The target was a bacterial GIY-YIG domain-containing protein.

Target sequence: MHYVYVIRDEEELYIGRTSNLRARIKSHNEGRNRSTKGHQWELIYYEAYKSPEDALKRENQLKKHGNAKRWLKERIMHSLQEDV

Starting nanobody (both chains numbered sequentially, without an antibody scheme): QVQLVESGGGLVQAGGSLRLSCAASGRTSSINAMGWFRQAQGKEREFVATITLRKGRTYYTNSVKGRFTISRDDATNTVYLQMNSLKPEDTAIYYCAANHFLFIDDPYDEDDYDYWGQGTQVTVSS

All structures here were computed, and every statement about binding is a prediction drawn from those models rather than a measurement.

The first candidate changed N to D at position 32 in the binder's CDR1, where the asparagine rested against target E11. This was predicted to stabilize the complex, and it became the template. D32 kept that contact, and binder F101 gained a backbone hydrogen bond to target K73. An acid beside an acid is no obvious improvement, so any benefit may have been indirect.

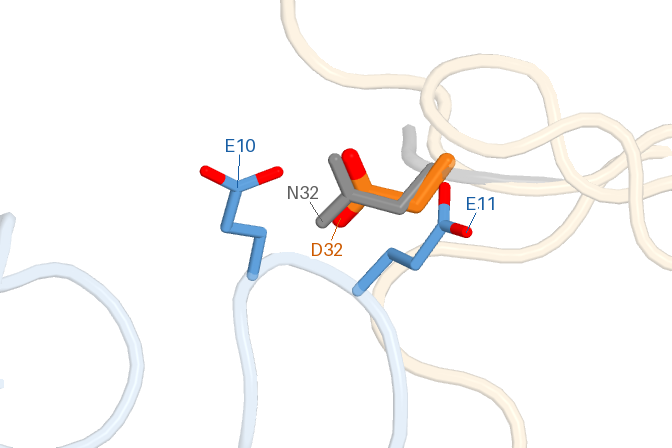
N to D at position 32 near target E10 and E11, with the old side chain gray, the new one orange and target residues blue. Throughout, dashed lines are the polar contacts of just the one model drawn; the description keeps to bonds found in a majority of the models.

Next came T to R at position 52 in CDR2 and D to E at position 112 in CDR3. T52 had hydrogen-bonded to target E11 and packed against E11 and E12, while D112 formed salt bridges with target K69 and K73. The pair was predicted to be very harmful, and the model could not place the binder reliably. Arginine may have been too large for the threonine's spot, though neither change was tested alone.

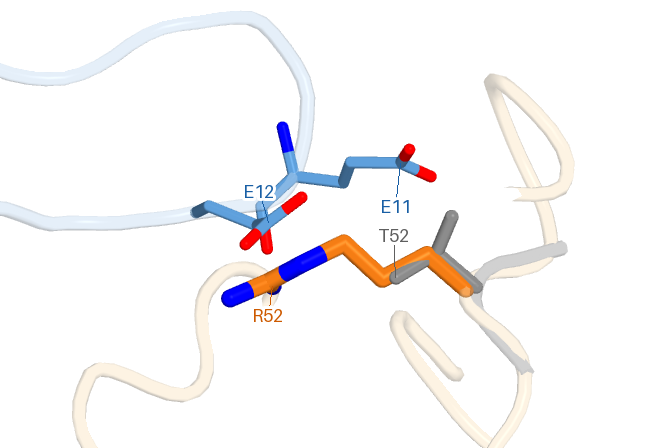
T to R at position 52, overlaid on the template's pose, with target E11 and E12.

Another candidate combined H to Y at position 100 with I to Y at position 104, both in CDR3. H100 had only grazed target K73 and Q81. I104 lay against target E12, Y14 and H39 and shared a backbone hydrogen bond with L13. Strong destabilization was predicted, with no dependable binding pose. A ring at 104 could have crowded the backbone pairing, but position 100 may also have contributed.

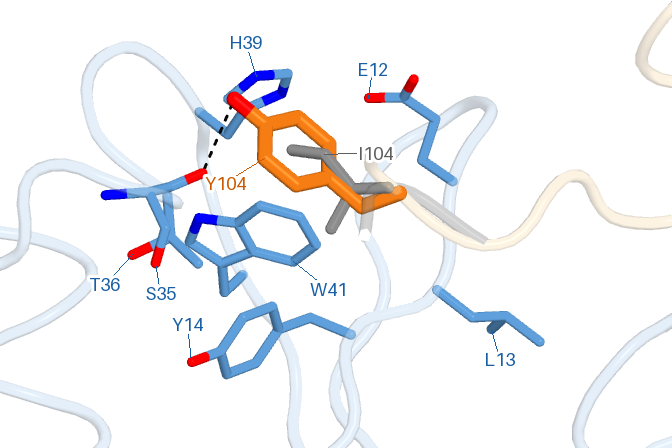
I to Y at position 104 among target E12, L13, Y14, S35, T36, H39 and W41.

Y to R at position 59 replaced a CDR2 tyrosine that hydrogen-bonded to target E12. This change was predicted to destabilize the complex severely, leaving its arrangement uncertain. Arginine can pair with glutamate, so the tyrosine's shape and reach probably mattered more than charge.

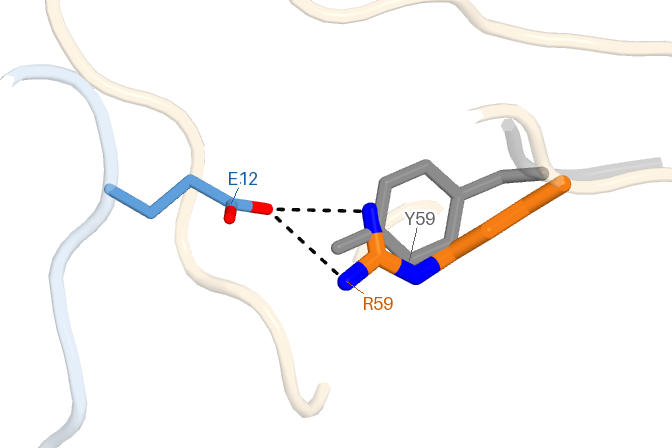
Y to R at position 59 beside target E12.

Y to L at position 59 altered the same partner of target E12. It was predicted to be very harmful too, and no trustworthy pose emerged. Leucine cannot supply the hydrogen bond, and hydrophobic character alone seemed insufficient.

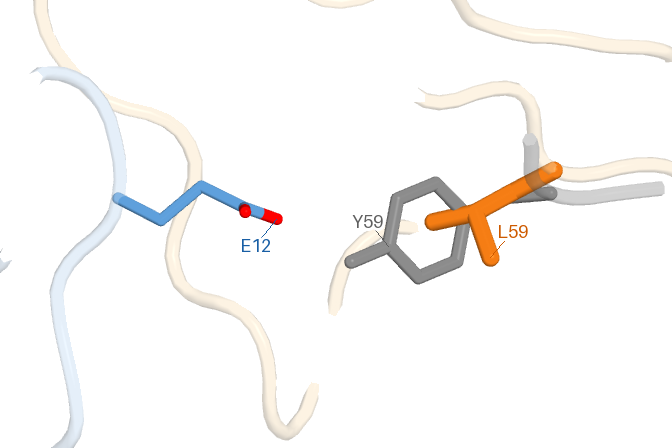
Y to L at position 59 beside target E12.

D to F at position 32 was paired with R to H at position 54 in CDR2. Both old residues met target E11, D32 by packing and R54 through its backbone. The prediction was a large loss of stability, without a reliable docking position. Added bulk at 32 or lost positive charge near the target's acidic loop could each have been responsible.

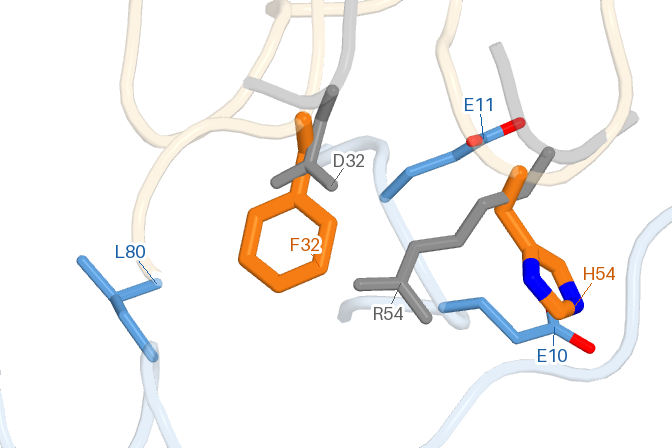
R to H at position 54 and D to F at position 32, with target E10, E11 and L80.

The next candidate had Y to P at position 59 and D to G at position 109 in CDR3. Y59 had bonded to target E12, while D109 hydrogen-bonded to and packed against target H65 and paired with K69. Together they were predicted to be harmful. Neither new residue held a steady contact, and binder R57 lost its salt bridge to target D9. Binder K55 picked up target E12 and H39, perhaps compensating in part, but why this candidate suffered less than the other Y59 replacements was unclear.

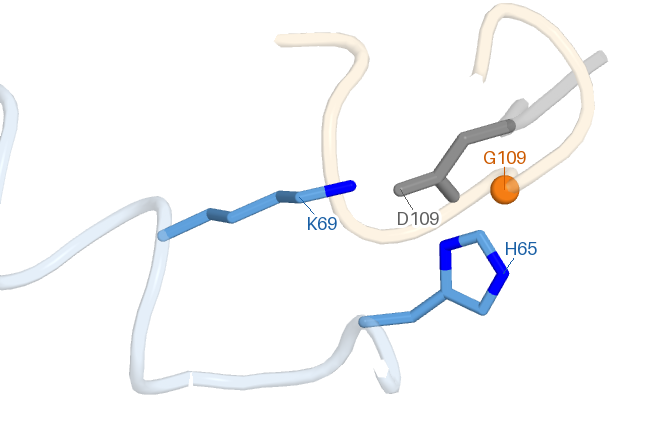
D to G at position 109 near target H65 and K69.

I to L at position 104 came with D to A at position 109. The isoleucine had lain along target E12, L13, Y14 and H39, and the aspartate had engaged target H65 and K69. These changes were predicted to destabilize the complex greatly, and the binder's placement became uncertain. Isoleucine's branching favors an extended backbone and may have suited the pairing with L13, although the removal of D109 clouded that inference.

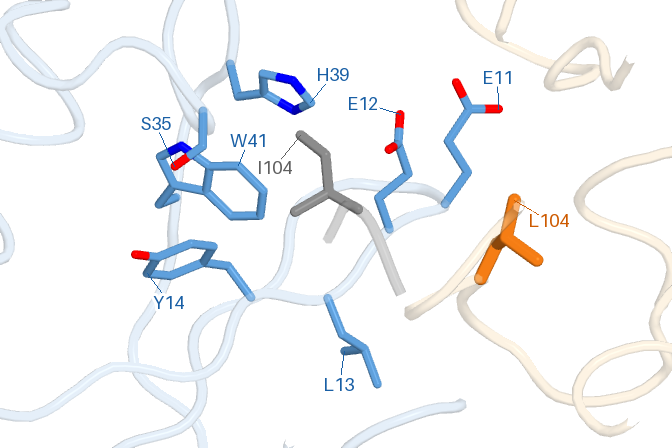
I to L at position 104, overlaid on the template's pose, with target E11, E12, L13, Y14, S35, H39 and W41.

D to T at position 106 in CDR3 replaced a residue that formed a salt bridge with target K69. It was predicted to be very helpful and became the template. T106 only brushed target K63 and K69. Binder D109 left target H65, while binder D111 settled against target G66 and binder D114 paired with target R70. Removing one charge from this aspartate-rich loop may have eased internal repulsion and let it sit better.

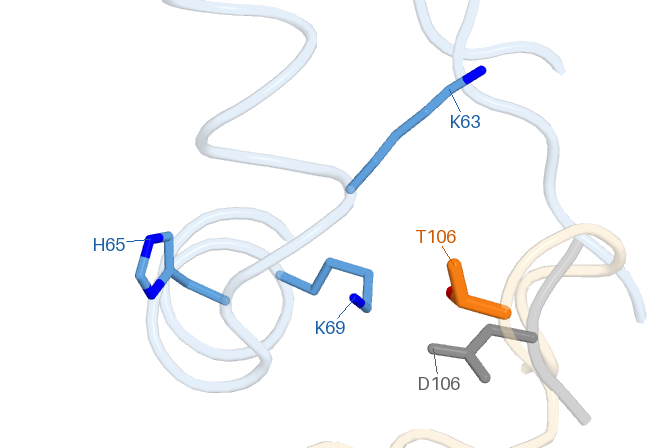
D to T at position 106 near target K63, H65 and K69.

D to R at position 32 was tried with D to G at position 111 in CDR3. D32 had touched target E11, while D111 packed against target G66 and made a backbone hydrogen bond to R70. The combination was predicted to destabilize the complex. R32 reached the backbone of target E10, but G111 held no steady contact, and binder L53 and H100 lost backbone hydrogen bonds. Glycine may have loosened CDR3, though the two effects could not be separated.

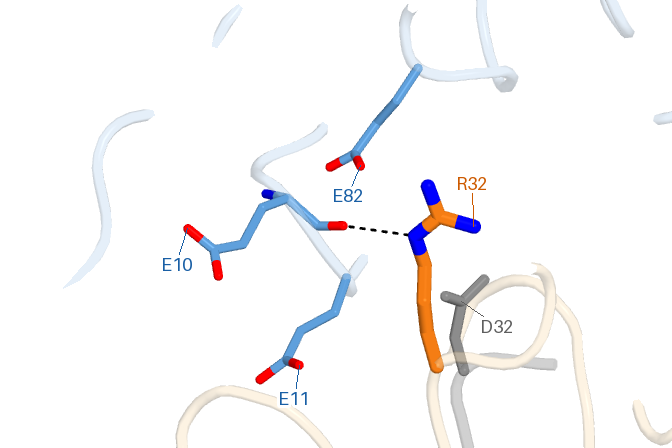
D to R at position 32 near target E10, E11 and E82.

Two CDR3 changes followed, N to V at position 99 and D to N at position 105. N99 had scarcely reached target K73, whereas D105 packed against target Y14 and formed a salt bridge with K63. This candidate was predicted to stabilize the complex and became the template. V99 remained marginal, while N105 packed against target Y14, I15 and K63 and hydrogen-bonded to the I15 backbone. Binder R54 and D112 gained salt bridges to target E11 and K69, respectively. Asparagine can donate a hydrogen bond that aspartate cannot, a plausible advantage, although valine may have shared the credit.

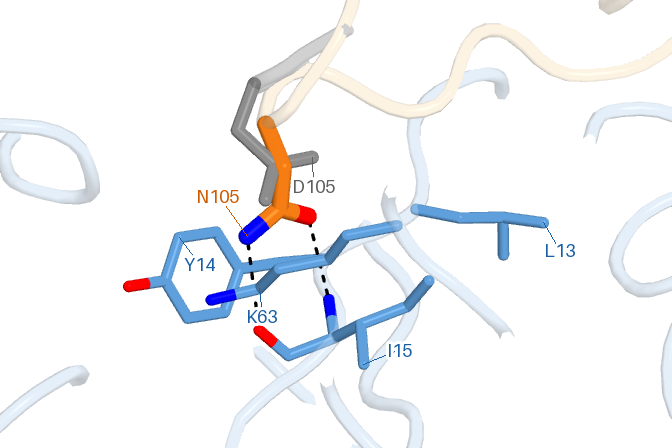
D to N at position 105 with target L13, Y14, I15 and K63.

R to Q at position 57 altered a CDR2 residue that formed salt bridges with target D9 and E12 and hydrogen bonds to H39 and the G38 backbone. The change was predicted to be harmful. Q57 kept only a faint contact with E12, presumably lacking the charge and reach to span both target loops.

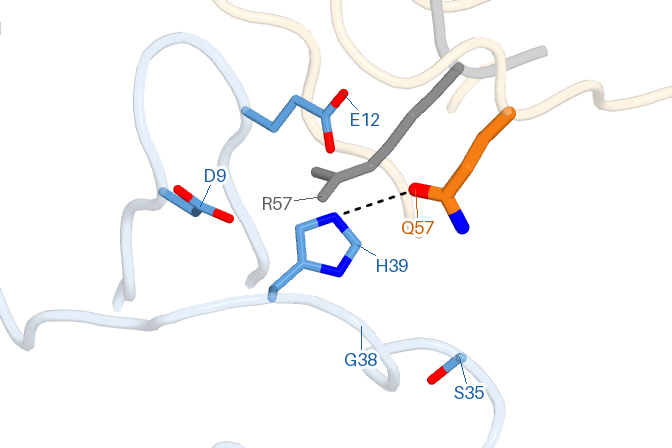
R to Q at position 57 among target D9, E12, S35, G38 and H39.

K to R at position 55 in CDR2 accompanied Y to E at position 108 in CDR3. K55 had paired with target D9 and E10 and made a backbone hydrogen bond to E11, while Y108 had no lasting contact. The pair was predicted to be harmless, with no clear gain, so the template stayed. R55 kept E10 and E11, lost D9 and reached target G38 and H39, while binder R57 lost D9 and G38. E108 stayed off the interface. The gains and losses seemed to cancel.

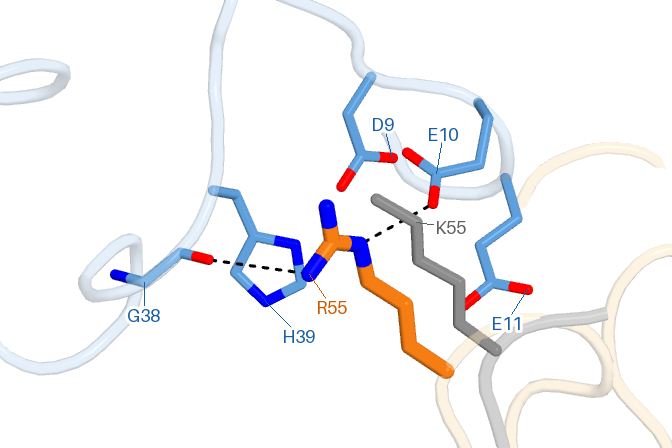
K to R at position 55 with target D9, E10, E11, G38 and H39.

D to S at position 32 revisited the residue resting on target E11. Here the complex was predicted to be destabilized. S32 added a hydrogen bond to the E11 backbone, but binder L102 lost its own, and binder R57 and H100 lost bonds to target D9 and K73. The aspartate may have helped position the neighboring loops.

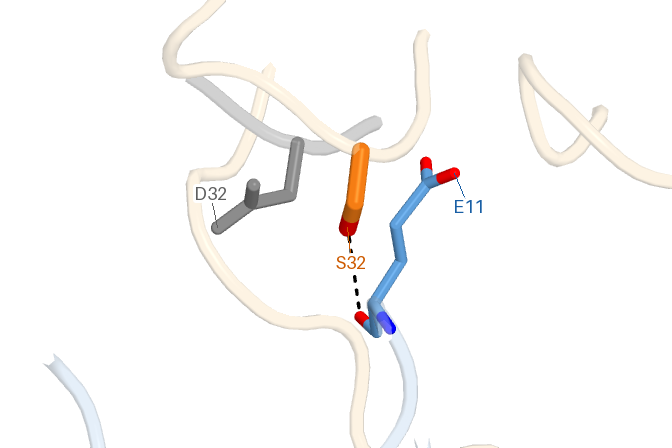
D to S at position 32 beside target E11.

P to D at position 107 replaced a CDR3 proline with no steady target contact. It was predicted to be harmful. D107 made backbone hydrogen bonds with target K63 and K69 and packed against K64, but binder I104 lost target W41, and binder R54 and R57 each lost a polar contact. Proline's rigidity may have been worth more than the new bonds.

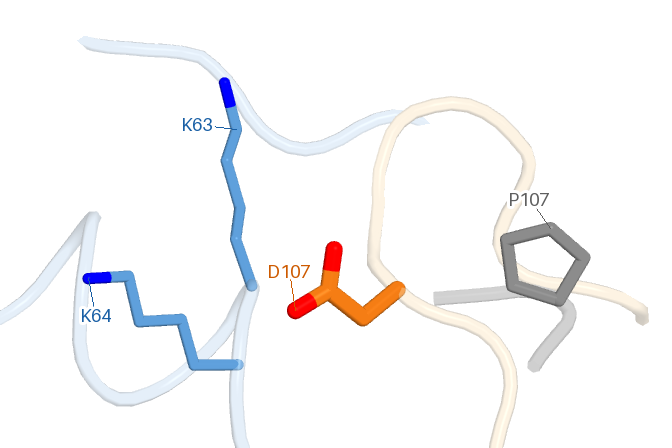
P to D at position 107 near target K63 and K64, with the old binder overlaid on the new pose.

L to Y at position 53 changed a CDR2 residue that only skimmed target E11. Destabilization was predicted. Y53 made a backbone hydrogen bond to E11, while binder R57 lost its salt bridge with target D9. The larger ring may have shifted CDR2.

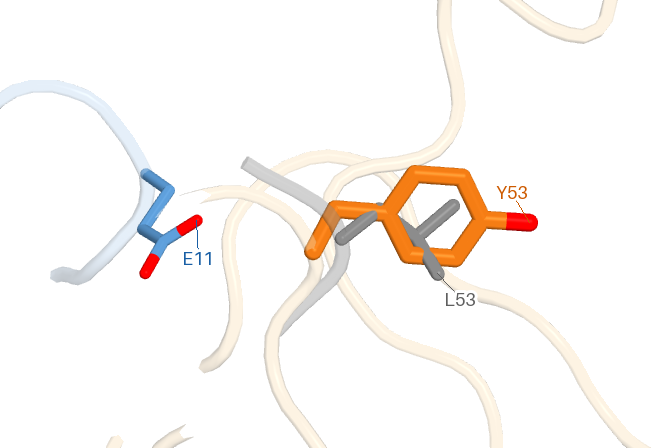
L to Y at position 53 beside target E11.

The best design carried N to D at position 32, N to V at 99, D to N at 105 and D to T at 106. It was predicted to form a much more stable complex than the starting nanobody, with a confidently modeled interface.

Final sequence: QVQLVESGGGLVQAGGSLRLSCAASGRTSSIDAMGWFRQAQGKEREFVATITLRKGRTYYTNSVKGRFTISRDDATNTVYLQMNSLKPEDTAIYYCAAVHFLFINTPYDEDDYDYWGQGTQVTVSS

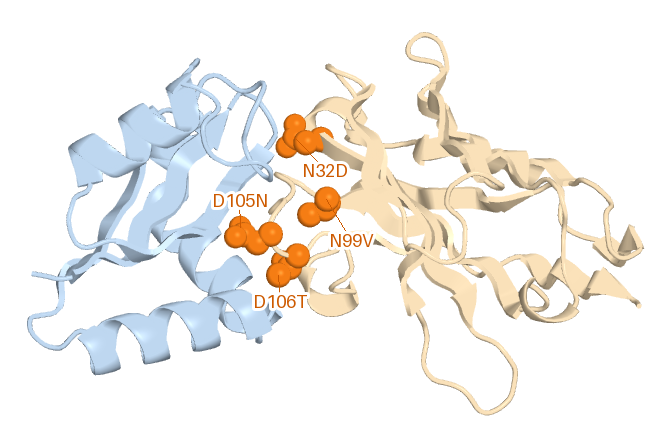
The final complex, with the target pale blue, the binder pale orange and side chains that differ from the start as orange spheres.

Overall, the predictions favored a binder whose CDR3 paired backbone to backbone with target E11 and L13 through L102 and I104. Hydrophobic F101, F103 and I104 covered target L13, I15, L80, Y14 and W41. The target's acidic D9 to E12 stretch suited positive charges at binder positions 54, 55 and 57, especially arginine at 57, along with hydrogen bonds from T52 and Y59. Aspartate did best among the residues tried at 32.

Target K69 and R70 were met by binder D109, D112 and D114, yet neutral residues were favored nearby, threonine at 106 and asparagine at 105 (tested only with valine at 99). The predictions argued against replacing Y59, R57 or P107 and against tyrosine at 53, and less directly against disturbing T52 or I104. A new contact at the changed position was no guarantee of predicted stability when established ones were lost elsewhere.